Comparing side-chain swaps in an antibody against an actinomycete protein

The target was a pyridoxamine 5'-phosphate oxidase N-terminal domain-containing protein from Actinomycetes, or one domain of it: MTGLTDDARRLAKGRNFASLTTLRADGSPTAQVMWVDCDDEHILINTEVHRLKYRHMRRDPRVAVLIIDQENPYSYAEIRGEVVEFILGPPARAHIDELSEKYFGRPYIAEQIESERVICRIRPATAPAGKTTA

The starting binder was an antibody Fv: VH: QVQLVQSGAEVKKPGASVKVSCKASGYDFTRRWIHWVRQAPGQGLEWMGRIFPGVGSTKYAPRLQDRVTMTRDTSTSTVYMELSSLRSEDTAVYYCARLDIDLRLGSVSFRYWGQGTTVTVSS VL: DVVMTQSPLSLPVTLGQPASISCKSSQSLLYSNGDNFLNWFQQRPGQSPRRLIYKASGRDSGVPDRFSGSGSGTDFTLKISRVEAEDVGVYYCMQSYSDPYTFGQGTRLEIK

Folding the sequences together gives this model.
Amino acid sequence: MTGLTDDARRLAKGRNFASLTTLRADGSPTAQVMWVDCDDEHILINTEVHRLKYRHMRRDPRVAVLIIDQENPYSYAEIRGEVVEFILGPPARAHIDELSEKYFGRPYIAEQIESERVICRIRPATAPAGKTTA
Amino acid sequence: QVQLVQSGAEVKKPGASVKVSCKASGYDFTRRWIHWVRQAPGQGLEWMGRIFPGVGSTKYAPRLQDRVTMTRDTSTSTVYMELSSLRSEDTAVYYCARLDIDLRLGSVSFRYWGQGTTVTVSS
Amino acid sequence: DVVMTQSPLSLPVTLGQPASISCKSSQSLLYSNGDNFLNWFQQRPGQSPRRLIYKASGRDSGVPDRFSGSGSGTDFTLKISRVEAEDVGVYYCMQSYSDPYTFGQGTRLEIK
Repeated sequence: MTGLTDDARRLAKGRNFASLTTLRADGSPTAQVMWVDCDDEHILINTEVHRLKYRHMRRDPRVAVLIIDQENPYSYAEIRGEVVEFILGPPARAHIDELSEKYFGRPYIAEQIESERVICRIRPATAPAGKTTA
Repeated sequence: QVQLVQSGAEVKKPGASVKVSCKASGYDFTRRWIHWVRQAPGQGLEWMGRIFPGVGSTKYAPRLQDRVTMTRDTSTSTVYMELSSLRSEDTAVYYCARLDIDLRLGSVSFRYWGQGTTVTVSS
Repeated sequence: DVVMTQSPLSLPVTLGQPASISCKSSQSLLYSNGDNFLNWFQQRPGQSPRRLIYKASGRDSGVPDRFSGSGSGTDFTLKISRVEAEDVGVYYCMQSYSDPYTFGQGTRLEIK
């Protein structure tokens, strides 16, 4: 299985927050709440090049992304995978504006940008997305 | 199979308003900006503004902001551009275009355009 | 806003001969990774614009290889190695480096 499940795609496209887990130099995990998106095949995370999570992913591309349905916490998707590409420049700048429209209903506030925006493209592993149980 | 289909040609008198529609299909309408660009006869392309259909937020060219309004109807996947207080100088072909962020190519551009709507302002 | 200036504005060309169109920007379009965010569009008579070139030199899908883009920073060129009858139309450069995205005035290519 080389693509996103329908549930993962639905959750990533919605106004749901994701937990992004990255690996520190000693292999220990750390997690941050992130906005999330996807294309047909990858989870997309937009961050800044000065952030620790970016450095973690540059060193070790293994990540986990957990997306919880904001309207139903028992509905979620876990995506284990690897970052396969970092996209900088105008595409990343335009993408954070698209995300800001999704989450806040306005373009991203330029004065809050502290360093280059970067899109991290995350390829899912072959494991299935998490199931919801009630 | 992304398509942008615009409403038909309009003839208007000075001082009137025109409302041009652009119906989108083949993608998630709420997740991409639609821009409006016009082209007066024999002239180049003039950017008019944009709308993000998911929430309806807009940005307009400063020259036009007092006369242009962009709206959308998510139930019909349609954006609208309305230009008021029309003058003969507003005679143009009006295009809608979708902003495309192509992650594979690393590009940002207008890849998809509507067919254009001719608006003629004359007495 | 970034001002885009094309030359020439009118370009009569003999069928089968090369054509060259210049585009200059008021600011550099070169990003630190080496990419130039400059696009070229073709507008055939009676049609909407069609993208030919992205990132200064990348040819869009379905665009014939007689079209090529080059340049960096503030100076860019679109070349057609051998003009064909179907190439008649207006050519625009457009920067996508920063919002708002802006177009050149256009270059009208005609067959002599």

The site centered on a helical stretch of the target running from P90 to K102. Its P90 and P91 offered a nonpolar surface to CDR-L1 and CDR-H3, while the acidic D97, E98 and E101 faced the heavy chain. Nearby loops and strands, along with target K13, formed the edges.

Binder residues are labeled heavy or light and numbered sequentially along each chain, not by an antibody scheme. All structures and binding changes here were computed by a prediction model rather than measured. Each design made one swap in the incumbent, the best binder so far, and was compared with it.

1. There was reason to expect that heavy F52N made binding weaker. The phenylalanine, in CDR-H2, had rested against target E101. The variant could not be placed with confidence, so the loss of a broad packing surface was only a possible explanation. The starting binder remained the incumbent.

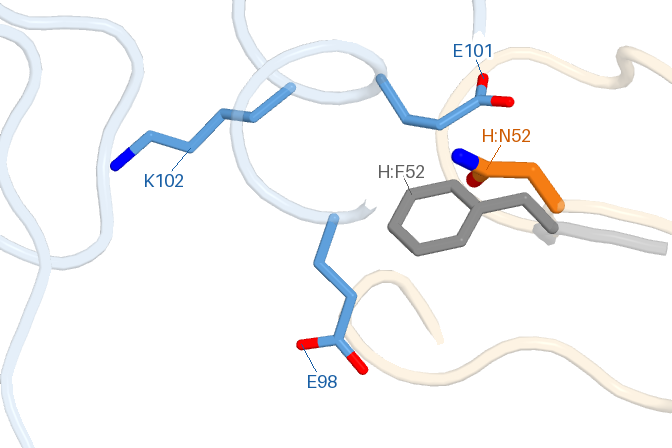
Heavy F52N, with the old side chain in gray, the new one in orange, and target E98, E101 and K102 in blue. Dashes in these pictures mark polar contacts in a single prediction; some don't hold up in repeat predictions, and the text doesn't count them.

2. In the heavy S57A design, the predicted bond with the target was weaker than in the incumbent. This CDR-H2 serine had formed a hydrogen bond to target E101. Alanine lacks the necessary hydroxyl, a plausible cause, though there was no reliable structure to confirm it. Serine stayed.

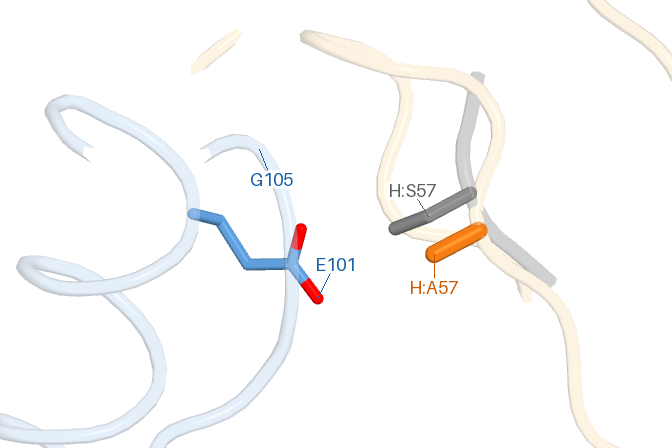
Heavy S57A beside target E101 and G105.

3. In silico, the affinity of the heavy V55S design improved greatly over the incumbent. Valine, also in CDR-H2, had simply touched target G105. Serine kept that contact and added a hydrogen bond to target E101, suggesting that a small donor suited the neighboring carboxylate better than a hydrocarbon did. Although heavy W33 lost its packing against target D97 and E98, this design became the incumbent.

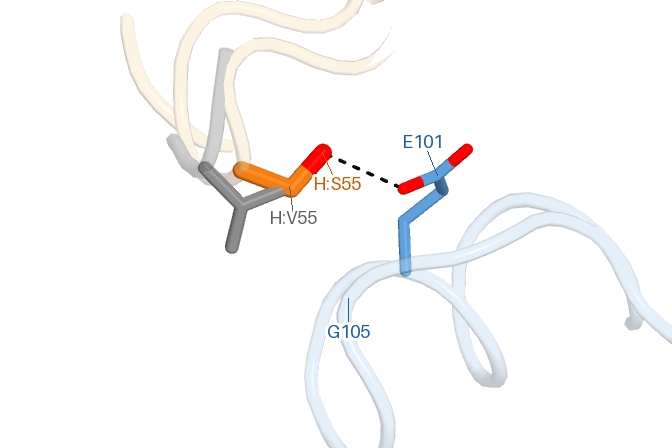
Heavy V55S with target E101 and G105.

4. Light F37Y was predicted to make the antibody bind better. Both the old and new CDR-L1 rings lay against target P90 and P91, so the local contacts did not explain the gain. Elsewhere, heavy W33 regained target D97 and E98, and heavy R32 no longer sat close to the similarly charged target K13. Either shift may have helped. The swap was carried forward alongside heavy V55S.

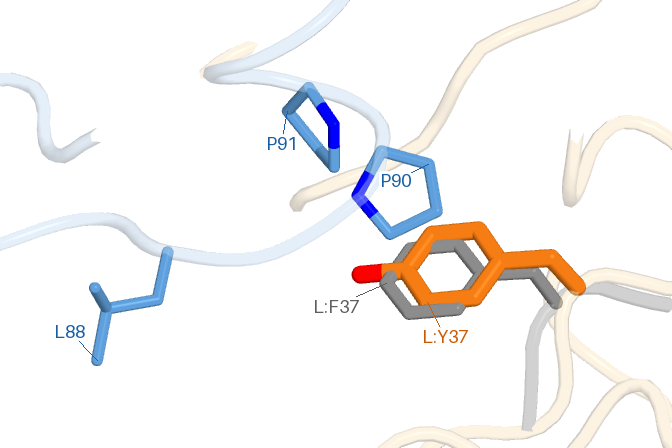
Light F37Y near target L88, P90 and P91.

5. When heavy S107W went into the binder, modelled affinity fell sharply. Serine and tryptophan alike only grazed target P91 from this CDR-H3 position, leaving the drop unexplained by contacts. The bulky ring might have disturbed the loop's shape. The swap was discarded.

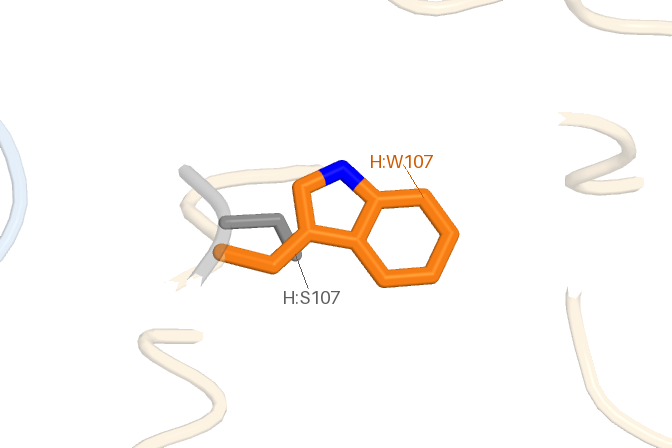
Heavy S107W, with no target residue near enough to be drawn.

6. Heavy S57R was expected to make binding much weaker. It replaced the serine that hydrogen-bonded to target E101, and no trustworthy arrangement emerged for the variant. Arginine can pair with glutamate in principle, but this result and the alanine one suggested that the position needed both small size and a hydroxyl. The incumbent stood.

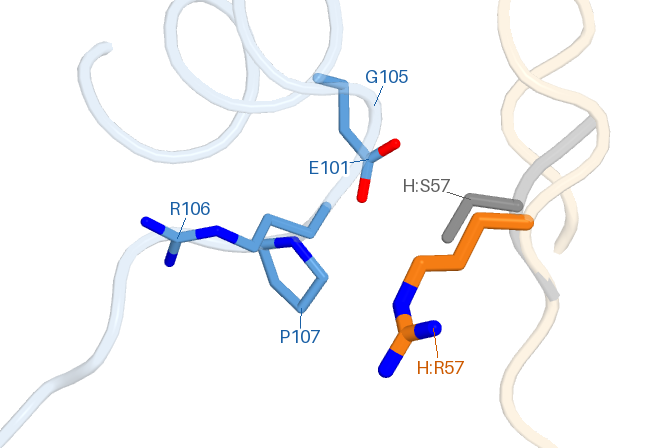
Heavy S57R with target E101, G105, R106 and P107.

7. In the heavy R31Y design, the computed bond with the target was about as strong as in the incumbent. The CDR-H1 arginine had formed a salt bridge with target D37, but also sat near the positive target K102. Tyrosine gave up the bridge, packed against K102, and preserved the packing and backbone hydrogen bond to target K13, which heavy R32 now approached again. Lost attraction and relieved repulsion may have roughly cancelled. Arginine was retained.

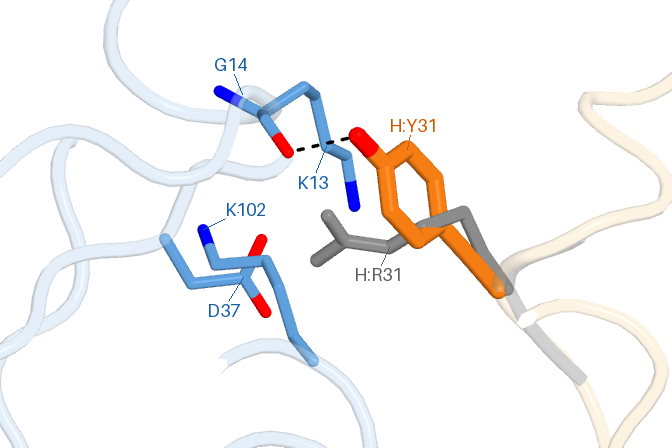
Heavy R31Y among target K13, G14, D37 and K102.

8. In silico, the light Y37W design's affinity declined relative to the incumbent. Tryptophan still met target P90 and P91, but light Y31 lost its contact with P90, and heavy R31 stopped packing against target K13. The larger ring may have crowded its neighbor on the proline surface. Tyrosine stayed.

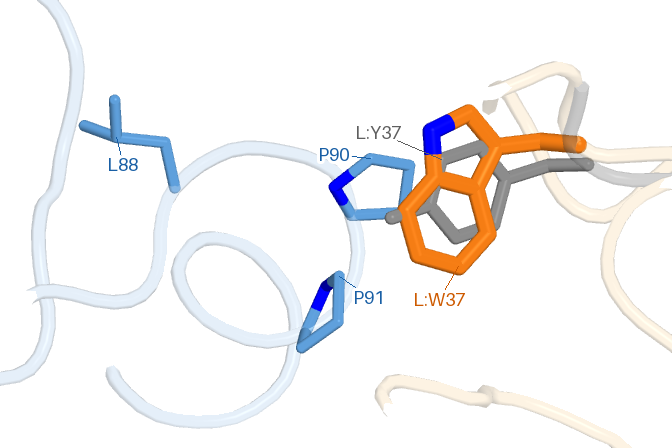
Light Y37W beside target L88, P90 and P91.

9. With heavy R31V, the antibody was predicted to bind about the same. Valine surrendered the arginine's contacts with target K13 and D37, removed the like charge near target K102, and merely brushed target E98, which heavy F52 now touched. Together with the tyrosine result, this suggested that a well-connected residue can contribute little overall. The incumbent was unchanged.

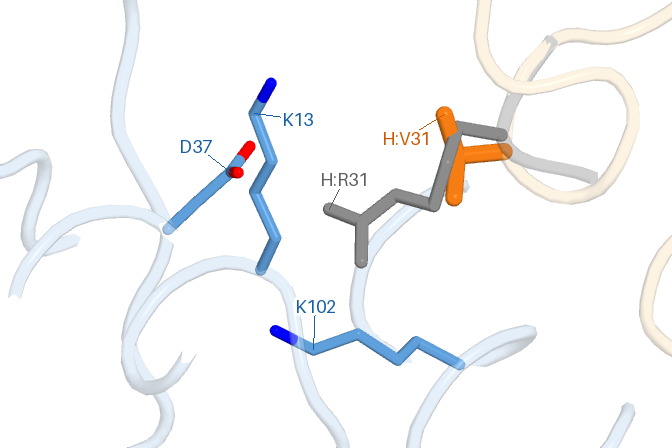
Heavy R31V with target K13, D37 and K102.

10. When heavy I101M was introduced, predicted affinity dropped steeply. The CDR-H3 isoleucine had nestled against target P91, A94, H95 and E98. Methionine kept all but P91, and a new contact between heavy L103 and target I119 did not compensate. A compact, branched side chain probably fitted this helical surface better than a long, flexible one. Isoleucine was kept.

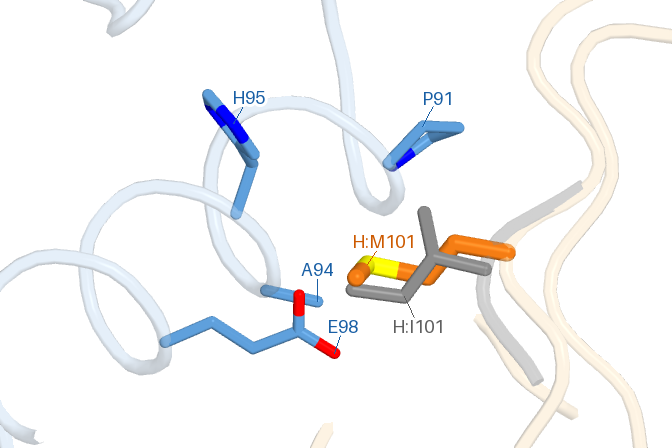
Heavy I101M with target P91, A94, H95 and E98.

11. There was reason to expect weaker binding from light Y31Q. The CDR-L1 tyrosine had covered target L88, G89 and P90 while hydrogen-bonding to the G89 backbone and to target E116. Glutamine kept the E116 bond but lost L88 and the backbone bond, suggesting that the ring's breadth and reach mattered. Farther away, heavy L103 gained target I119 and heavy R31 lost its packing against target K13. The swap was set aside.

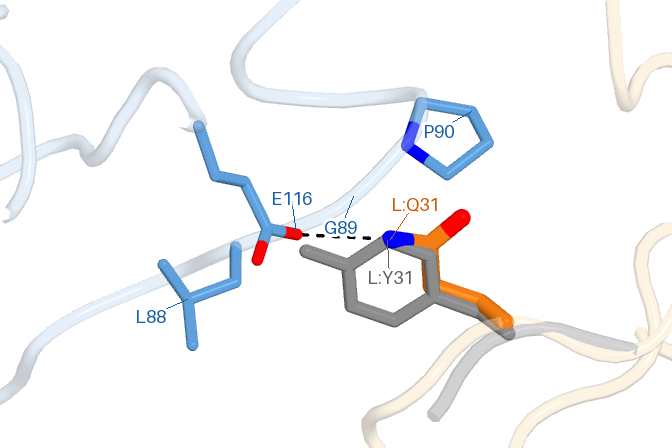
Light Y31Q near target L88, G89, P90 and E116.

12. In the light Y37M design, the modelled bond with the target was far weaker than in the incumbent. Methionine reached target P90 but no longer P91. Packing also lapsed between heavy I101 and target H95, light Y31 and target L88, and heavy R31 and target K13, although heavy L103 picked up target I119. Across the residues tried here, a single aromatic ring seemed the best match for the prolines. Tyrosine again stayed.

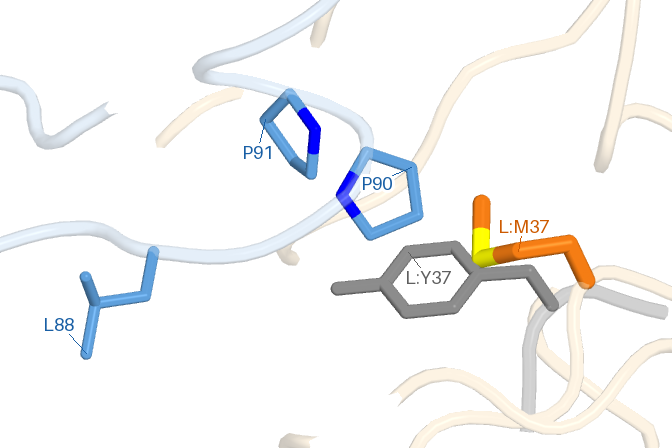
Light Y37M with target L88, P90 and P91.

13. In silico, the light S32H design's affinity was roughly on par with the incumbent. The CDR-L1 serine had scarcely reached target E116, whereas histidine packed against it and formed a hydrogen bond. A new polar contact must pay for the water it displaces, which may explain the lack of benefit. The swap was not adopted.

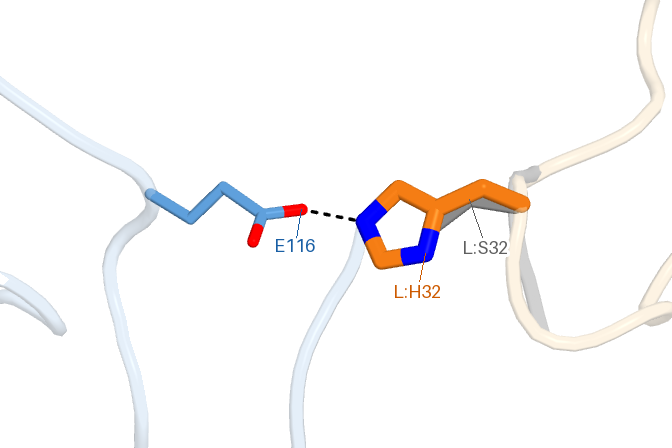
Light S32H beside target E116.

14. Heavy I101L was predicted to make the antibody bind worse. Like methionine, leucine held target A94, H95 and E98 but lost P91. Elsewhere, heavy F52 gained target E98, heavy L103 gained target I119, and heavy R31 ceased packing against target K13. Because leucine and isoleucine are isomers, the result pointed to shape, particularly the location of the branch. The incumbent held.

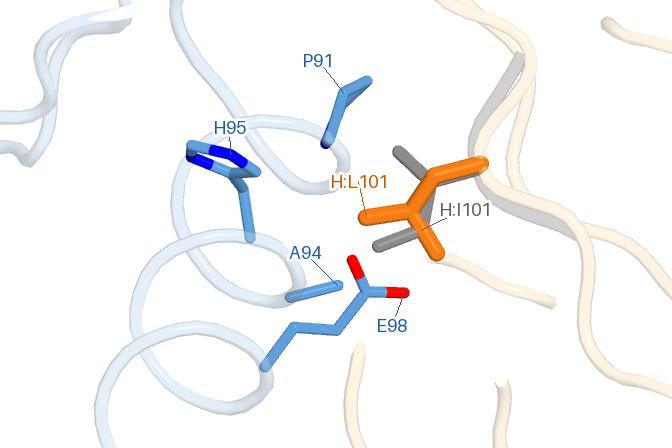
Heavy I101L near target P91, A94, H95 and E98.

15. When heavy W33K was put into the binder, computed affinity fell by a wide margin. The CDR-H1 tryptophan had spread across target D97, E98 and E101, while lysine made only glancing contact with D97. Even on this acidic patch, a positive charge apparently could not replace aromatic packing. The swap was dropped.

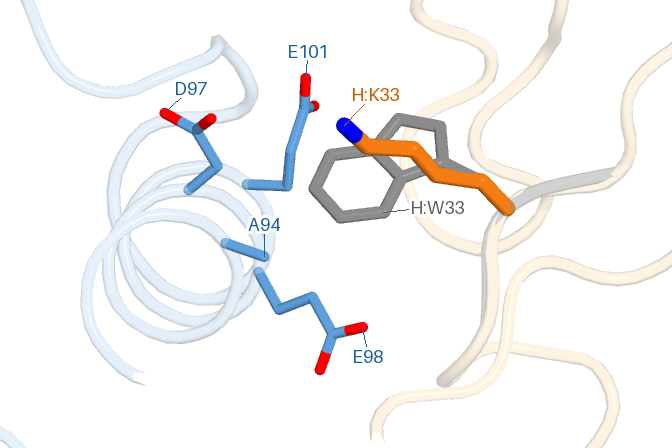
Heavy W33K with target A94, D97, E98 and E101.

16. Heavy W33Y was expected to make binding stronger. Tyrosine preserved the packing across target D97, E98 and E101 and added a hydrogen bond to E101. Heavy F52 also gained contact with target E98, and heavy V108 with target A94. The likely advantage was keeping the flat face that lysine lacked while offering a donor to the carboxylate. This design became the incumbent.

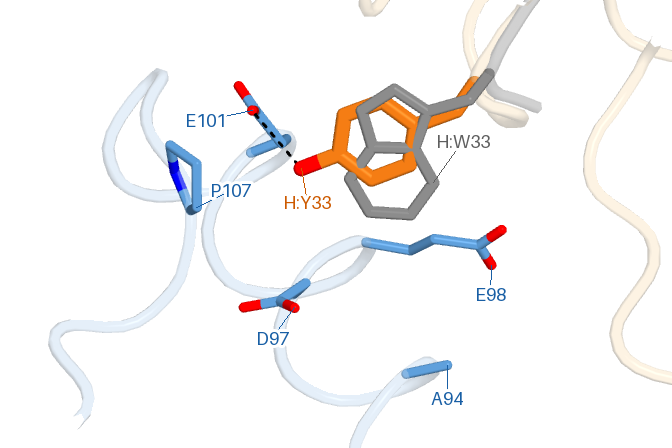
Heavy W33Y with target A94, D97, E98, E101 and P107.

The best design overall was heavy W33Y + heavy V55S + light F37Y. It had a confidently modelled interface and was predicted to bind far better than the start.

Its sequence was: VH: QVQLVQSGAEVKKPGASVKVSCKASGYDFTRRYIHWVRQAPGQGLEWMGRIFPGSGSTKYAPRLQDRVTMTRDTSTSTVYMELSSLRSEDTAVYYCARLDIDLRLGSVSFRYWGQGTTVTVSS VL: DVVMTQSPLSLPVTLGQPASISCKSSQSLLYSNGDNYLNWFQQRPGQSPRRLIYKASGRDSGVPDRFSGSGSGTDFTLKISRVEAEDVGVYYCMQSYSDPYTFGQGTRLEIK

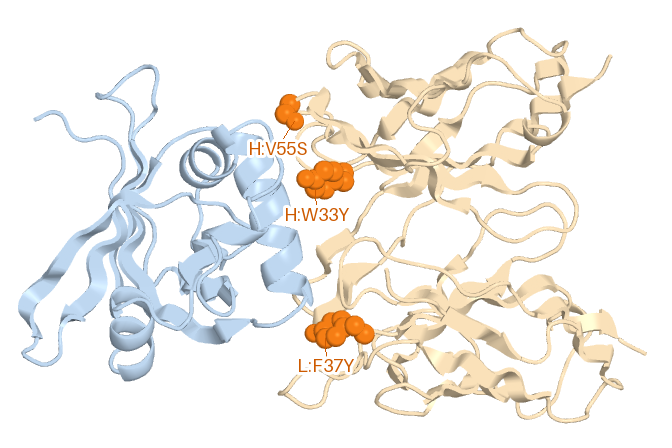
The whole final complex, with the target in pale blue, the binder in pale orange, and side chains that differ from the start as orange spheres.

On the target's acidic patch, the predictions favored neutral hydrogen-bond donors backed by aromatic packing. Heavy Y33, S55 and S57 all bonded to target E101, with heavy F52 resting against it. Around target P90 and P91 they favored a close fit in shape, with tyrosine at light 31 and 37 and isoleucine at heavy 101. Heavy R32 supplied a salt bridge to target E98, and heavy L103 and V108 added nonpolar packing, but these were never varied. Heavy 31 and light 32 tolerated the swaps tried without benefiting from them.

The predictions argued against positive side chains at heavy 33 or 57, despite the nearby acids, and against tryptophan at heavy 107 or light 37. They also disfavored removing the hydroxyl at heavy 57, replacing the interface's aromatic rings with nonaromatic side chains, and giving up contact with target P91.